A nanobody against a bacterial glyoxalase

The starting design is a 112-residue nanobody that sits against the strands and adjoining loops of a glyoxalase from Pseudomonadota. None of the binders described here has been made or tested, and both structures and outcomes are computed.

Target sequence: MEQNIRHAANWFEIPVQDLPRAQRFYETLLGHPLRLEQLGAYSLAVFPSDAAGAGGCLLHGGETPAPSTQGTLVYLNAMPSLDTVVARVEAAGGKVSMPRVDLPGDLGCFAHVLDTEGNRIGLHALA

Starting nanobody sequence: EVQLVESGGGLVQAGGSLRLSCVASGITFGGHPSAWYRQPPGNERDWVATILGSRTEYADSVKGRFTVSRDNAKNTLYLQMNSLEPEDTATYYCWDLKHNIWGQGTLVTVSS

Folding the sequences together gives this model.
Amino acid sequence: MEQNIRHAANWFEIPVQDLPRAQRFYETLLGHPLRLEQLGAYSLAVFPSDAAGAGGCLLHGGETPAPSTQGTLVYLNAMPSLDTVVARVEAAGGKVSMPRVDLPGDLGCFAHVLDTEGNRIGLHALA
Amino acid sequence: EVQLVESGGGLVQAGGSLRLSCVASGITFGGHPSAWYRQPPGNERDWVATILGSRTEYADSVKGRFTVSRDNAKNTLYLQMNSLEPEDTATYYCWDLKHNIWGQGTLVTVSS
């Protein structure tokens, strides 16, 4: 095969209305910094990822869609502990909209949250 | 090893055209944002064009003359430059936003 399918997604974008506010929320929530970039009319805060993994950003400006609870649900990496991340949600300015759900086997657990912008975001960890 | 390699630069007369290529290895351009920048001699690196999903954006100085595109099968980012002016003289760099990496650059010289 000349190309391999390594991941179902190559990139995700979370629309935000206030990039500094959203950056603070996700940095507080996930415990690591996001990298700020400016690309023409778009301002981005980029989530860290390794070279082979899928990546994504918070996106503001240009023709960015409005934040919403509708549409695609992105599950962000909450390793090593879902409970630790979920415990930070309200202090960071968000809301837990679906508390921890355990998955069968060794598939881990997830939760849903509302961010400061009005998006619904999934969180997943193996523990 | 993650690498971006630009090519296609050279000497061209004003009014002419060039197509720059940027081939990625160790990463895939895919759908995530990529951009072209340029550094005129003795000046700062300036943003030229961005491809962001299906959207493209251009600096005012090149809008209508330059077109950015991507060929995912060849893992290559392109910059088509038409109606070149002496002010377009610069070293052109491609940049991958996700990995925050730059190529070595390719020199474009536009003579009057």

Residues are numbered sequentially along each chain, without an antibody numbering scheme. In the nanobody's first binding loop, CDR1, H32 and P33 rest on target W11. Framework W47 covers target L39 and G40. In CDR2, T50 meets target L39, while L52, R55 and E57 gather around target Y42, and R55 forms a salt bridge with target E13.

In CDR3, W95 and L97 lie against target E37 and L39, with L97 also reaching target W11 and V46. The backbone of binder L97 and K98 hydrogen-bonds to target R35, and K98 also engages target W11, G53 and G55. Binder H99 touches target A51, and binder N100 touches target R35.

The first trial makes two substitutions, W to F at position 95 and H to Q at position 99. When they are modeled, the complex is stabilized. The smaller ring at 95 only grazes target E37 and L39, where tryptophan lay against both, and glutamine keeps histidine's contact with target A51. These contacts do not explain the gain, and neither substitution can be credited alone. Both are carried forward.

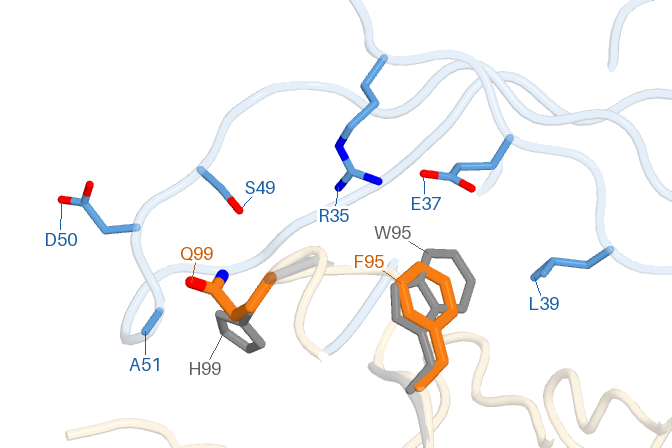
W to F at position 95 and H to Q at position 99, with old side chains gray, new ones orange, and target residues, including E37, L39 and A51, blue. Only one of the repeated predictions is pictured each time, with dashes for its possible hydrogen bonds; the description keeps to bonds found in a majority of the models.

The next trial combines H to M at position 32, T to Y at position 50 and L to Y at position 52. Predicted binding is weakened relative to the best design so far. Residue 32 moves from target W11 to N10, residue 50 stays on target L39, and residue 52 leaves target Y42 and L59 for W11 and E13. CDR3 gains hydrogen bonds to the backbone of target S49 and D50, but these apparently do not make up for the rearrangement.

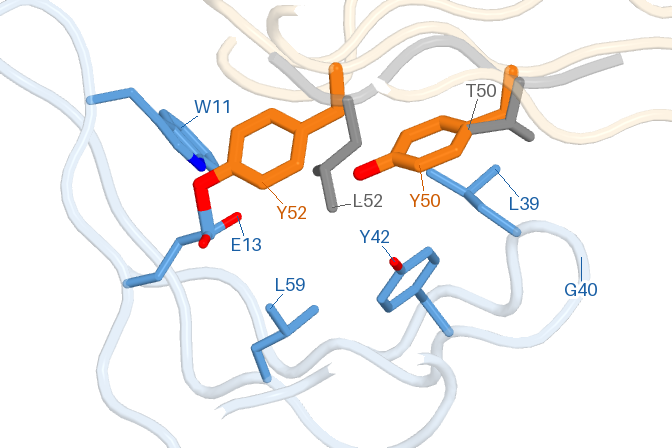
T to Y at position 50 and L to Y at position 52, with target W11, E13, L39, Y42 and L59.

With P to F at position 33, the nanobody likely ranks below the best design so far as a binder. Phenylalanine still meets target W11, but the neighboring binder H32 loses that contact. Binder K98 also loses its backbone hydrogen bond to target R35, although binder N100 gains a bond there. The large ring may displace its neighbors.

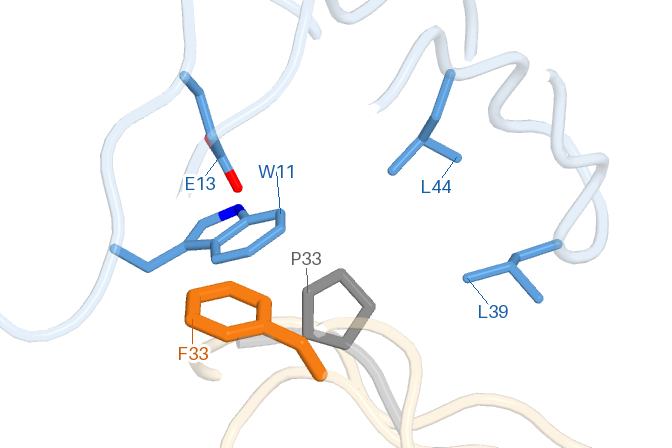
P to F at position 33, with target W11, E13, L39 and L44.

Swapping in a smaller residue, P to V at position 33, is expected to leave a weaker binder. Valine touches target W11 as proline does, and binder K98 adds a contact with target G55, so no lost contact accounts for the result. Proline restricts the backbone, and its value may lie in holding CDR1 in shape.

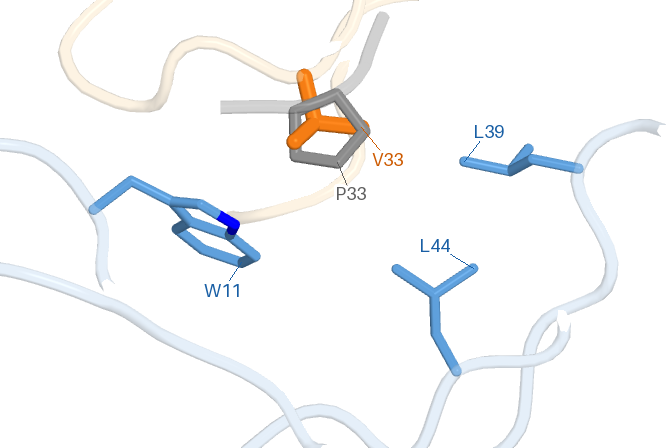
P to V at position 33, with target W11, L39 and L44.

When G to Y at position 26 and K to L at position 98 are modeled, the complex is destabilized. In CDR1, tyrosine reaches target M1, where glycine only brushed target A51. Leucine at 98 stays on target W11 but lacks the lysine residue's hydrogen bonds to target R35, A51 and G53, while binder Q99 picks up a bond to A51. A purely hydrophobic side chain probably does only part of lysine's job.

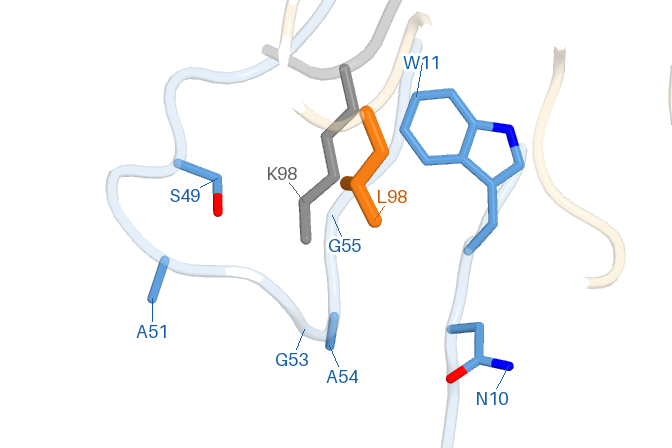
K to L at position 98, with target W11, A51, G53 and G55.

Another trial makes P to L at position 33, T to L at position 50 and R to L at position 55. Predicted binding is greatly weakened, and the nanobody can no longer be placed reliably on the target. The original residues supply contacts with target W11 and L39 and, from R55, the salt bridge to target E13 and a hydrogen bond to the backbone of target E63. Leucine's side chain can make neither polar interaction, which may be part of the cost.

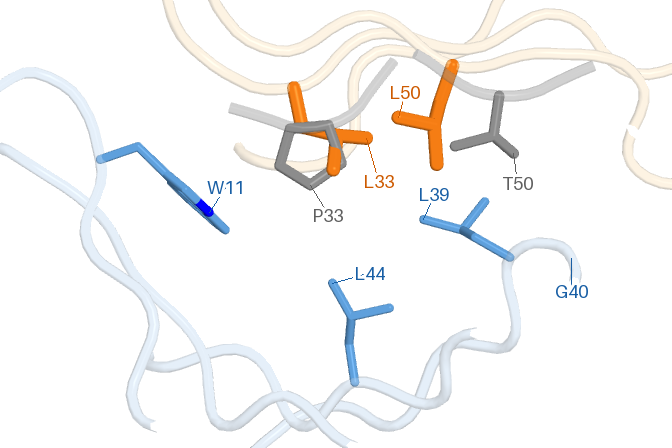
P to L at position 33 and T to L at position 50, with target W11, L39, G40 and L44.

With R to W at position 55 and K to E at position 98, the nanobody likely ranks far below the best design so far. No dependable bound arrangement emerges, so the new contacts are unknown. Both substitutions remove a positive charge, one paired with target E13 and the other near the backbone of target A51 and G53. Glutamate would be a poor partner for backbone carbonyls.

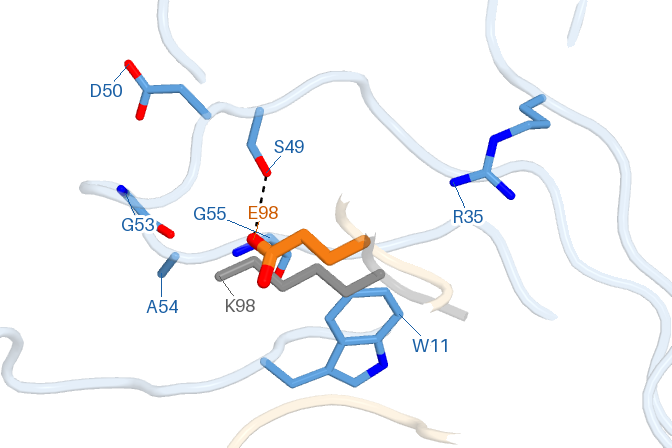
K to E at position 98, with target W11, R35, D50 and G53.

Swapping in R to E at position 55 and K to A at position 98 is predicted to leave a much weaker binder. Its placement is again uncertain. Glutamate would face target E13 with a like charge, and alanine is too short to reproduce lysine's reach across target W11 to the nearby loop. Either could contribute.

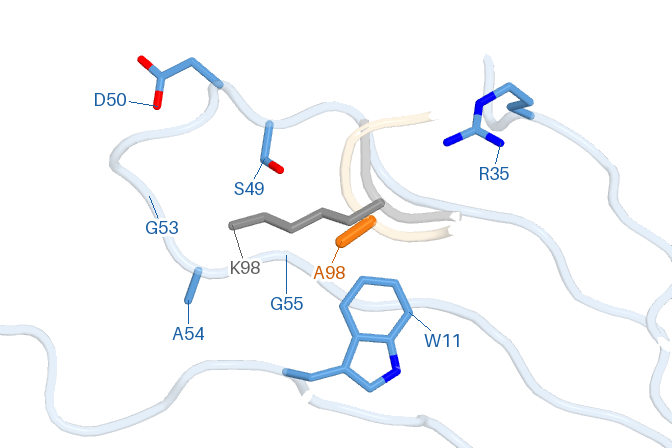
K to A at position 98, with target W11, R35, G53 and G55.

When P to M at position 33 and R to M at position 55 are modeled, the complex is destabilized. Residue 33 shifts from target W11 to L39. Residue 55 gives up its bonds to target E13 and E63 and merely skims target Y42. A bound arrangement therefore survives without the salt bridge, but flexible, uncharged methionines appear to be poor replacements for this pair.

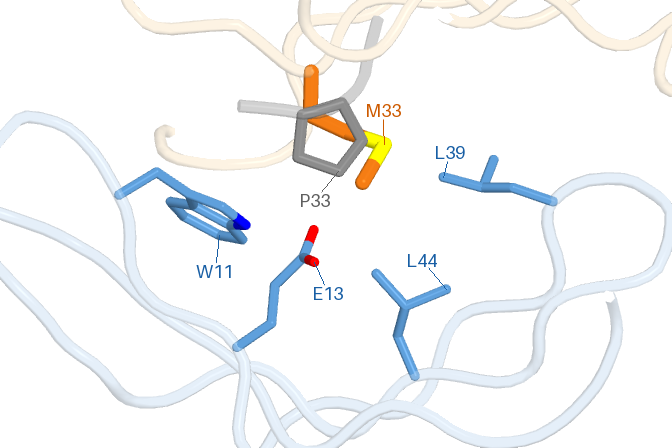
P to M at position 33, with target W11, E13, L39 and L44.

For the single substitution L to F at position 97, computed binding is weakened relative to the best design so far. Phenylalanine keeps the backbone hydrogen bond to target R35 and the contacts with target E37 and L39, but loses target W11 and V46. Next door, binder K98 loses its backbone bond to R35, while binder Q99 gains bonds to target S49 and D50. The ring seems to fit less well than leucine and to shift CDR3.

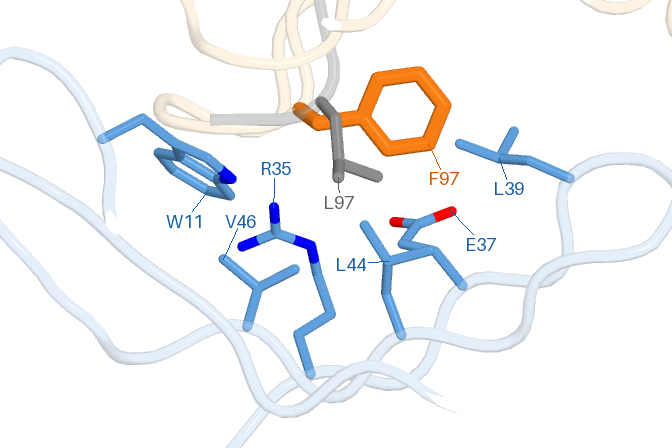
L to F at position 97, with target W11, R35, E37, L39 and V46.

With P to Q at position 33 and L to F at position 97, the nanobody likely ranks far below the best design so far. The model gives no trustworthy placement from which to read contacts. Both original residues touch target W11, so disturbing them together may undo that part of the interface.

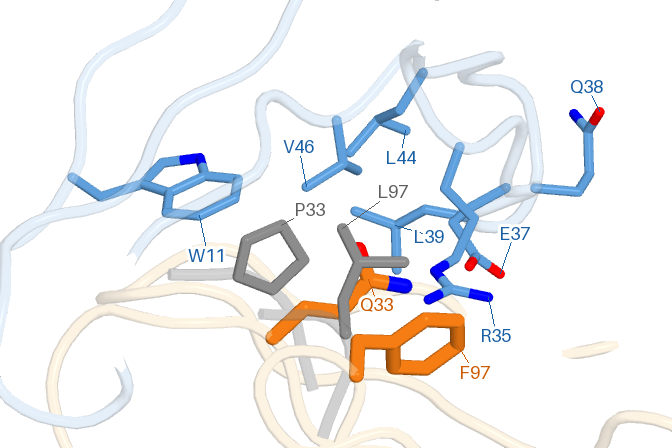
P to Q at position 33 and L to F at position 97, with target W11, R35, L39 and V46.

Swapping in G to D at position 31 and L to F at position 52 is expected to leave about as good a binder. Residue 31, in CDR1, remains at the fringe of target N10 and W11. Phenylalanine at 52 keeps target Y42 but loses target L59, while binder P33 gains target L39 and binder Q99 bonds to the backbone of target S49. The changes may offset one another, and neither substitution is kept.

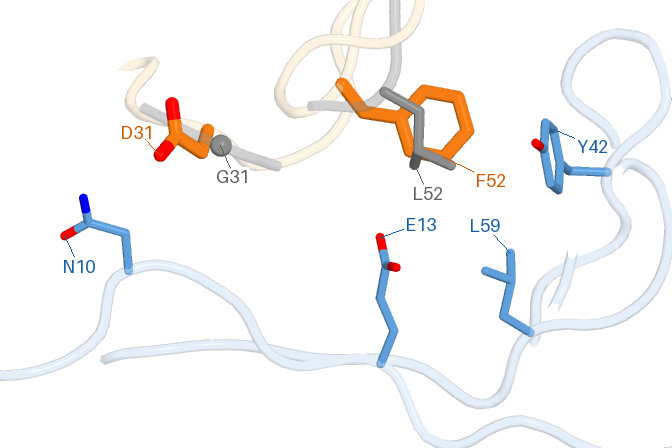
G to D at position 31 and L to F at position 52, with target N10, E13, Y42 and L59.

When H to Q at position 32 and N to D at position 100 are modeled, the stability of the complex is essentially unaffected. Glutamine rests on target W11 as histidine does. Aspartate adds a salt bridge to the existing contact with target R35, but also brings its negative charge close to target E37. Attraction and repulsion plausibly cancel, and the pair is not carried forward.

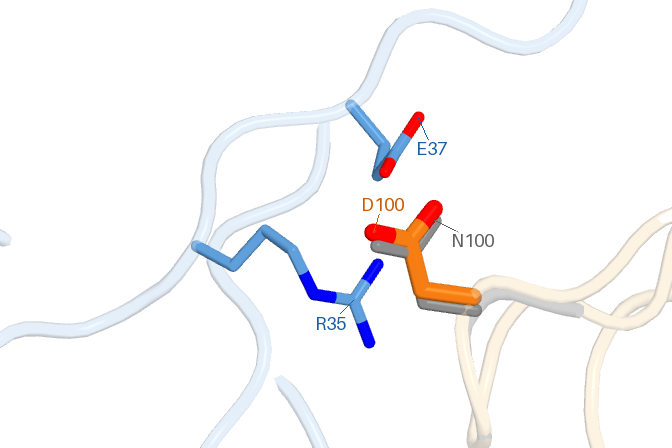
N to D at position 100, with target R35 and E37.

The following trial makes R to Y at position 55 and E to W at position 57. Predicted binding is greatly weakened, with no reliable bound structure. Beforehand, R55 bonds to target E13 and E63, and E57 hydrogen-bonds to the backbone of target A41 while lying against target A41 and Y42. Bulky aromatic residues probably cannot reproduce this polar arrangement.

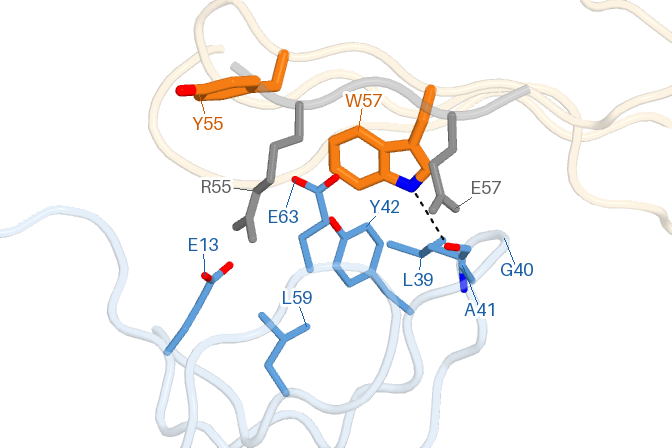
R to Y at position 55 and E to W at position 57, with target E13, A41, Y42 and E63.

With E to D at position 57 alone, the nanobody likely ranks above the best design so far. Aspartate keeps the hydrogen bond to the backbone of target A41, although it no longer presses against target A41 and Y42. The shorter side chain has less freedom to lose on binding and may make the same bond more cheaply, though the contacts alone do not show why it helps. The substitution is carried forward.

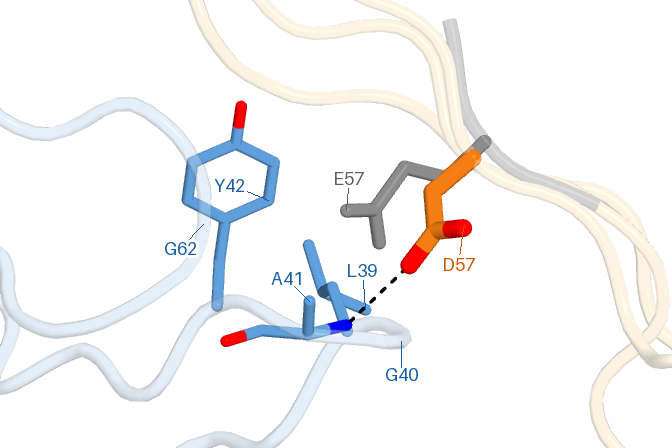
E to D at position 57, with target G40, A41 and Y42.

Swapping in L to Y at position 97 and N to D at position 100 is predicted to leave a weaker binder. Like phenylalanine, tyrosine retains target R35, E37 and L39 but loses target V46. Aspartate again lies between attraction to R35 and repulsion from E37, and target L39 exchanges its contact with binder W47 for one with binder P33. The earlier trials point toward the aromatic ring as the cause, though this one does not isolate it.

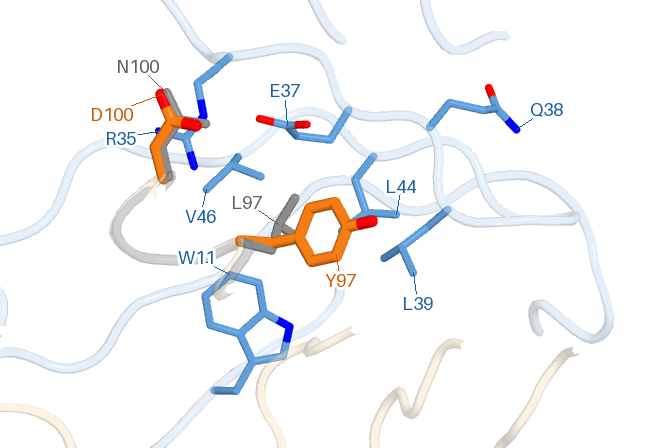
L to Y at position 97 and N to D at position 100, with target R35, E37, L39 and V46.

When H to E at position 32, S to A at position 34 and L to V at position 97 are modeled, the complex is stabilized. Residue 32 stays on target W11, and residue 34 has no lasting target contact before or after. Valine keeps the backbone bond to target R35 but gives up leucine's contacts with target E37, L39 and V46. Meanwhile binder P33 gains target L44, binder K98 gains target G55, and binder Q99 bonds to the backbone of target A51. The loops may be settling closer, but the credit cannot be divided. All three substitutions are kept.

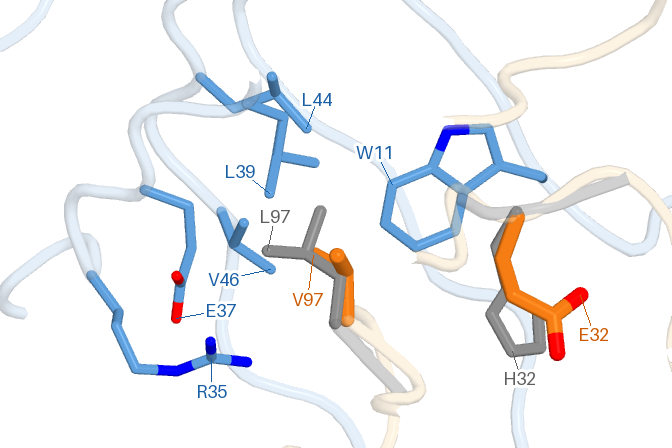
H to E at position 32 and L to V at position 97, with target W11, R35, L44 and V46.

A further trial makes R to N at position 55, F to Y at position 95 and V to I at position 97. Predicted binding is weakened relative to the best design so far. Tyrosine adds hydrogen bonds to target R35 and E37, and isoleucine reaches target E37, L39, L44 and V46. Asparagine bonds to target Y42 but forfeits arginine's links to target E13 and E63. Binder P33 also loses target L44, and binder K98 and Q99 lose their bonds to target A51. The local gains appear not to repay these losses.

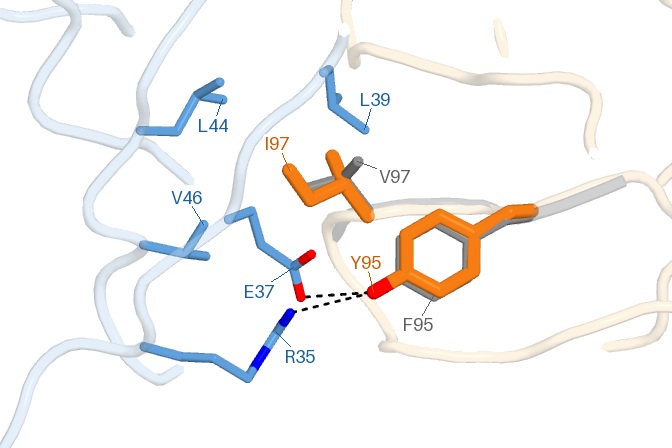
F to Y at position 95 and V to I at position 97, with target R35, E37, L39, L44 and V46.

The best design overall differs from the start in carrying E32, A34, D57, F95, V97 and Q99. It is predicted to bind far better than the starting nanobody, and its interface is modeled with confidence.

Final nanobody sequence: EVQLVESGGGLVQAGGSLRLSCVASGITFGGEPAAWYRQPPGNERDWVATILGSRTDYADSVKGRFTVSRDNAKNTLYLQMNSLEPEDTATYYCFDVKQNIWGQGTLVTVSS

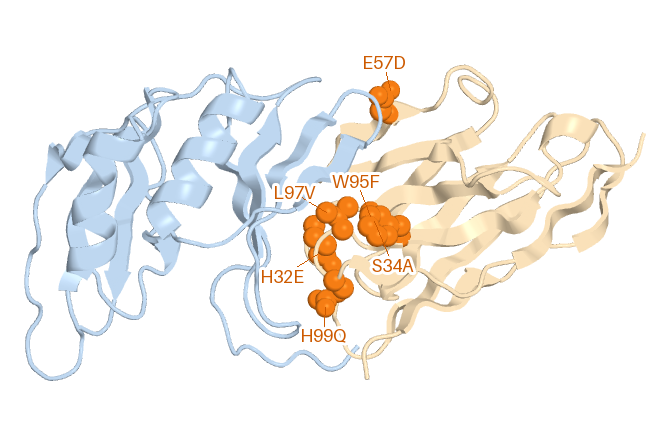
The whole final complex, with the target pale blue, the binder pale orange, and side chains that differ from the start as orange spheres.

The predictions favor a binder that covers the target's hydrophobic strand residues and holds their surroundings with polar bonds. On the binder, proline at 33 suits target W11 and L44, W47 and T50 cover target L39, and L52 meets target Y42, L44 and L59. Arginine at 55 pairs with target E13, and lysine at 98 spans target W11 and the backbone of A51 and G53. Every trial replacing either basic residue lowers predicted binding, although neither is changed alone. At 57, aspartate is preferred to glutamate for the bond to target A41. Valine at 97, phenylalanine at 95, glutamine at 99, glutamate at 32 and alanine at 34 are favored as parts of combinations.

The predictions argue against replacing the binder's proline at 33, removing its positive charges at 55 and 98, or placing an aromatic ring at 97. An acid at 100 shows no evident benefit, probably because target E37 lies beside R35. Overall, they favor compact side chains at 57, 95 and 97 that preserve the surrounding hydrogen bonds over larger ones that touch more of the target.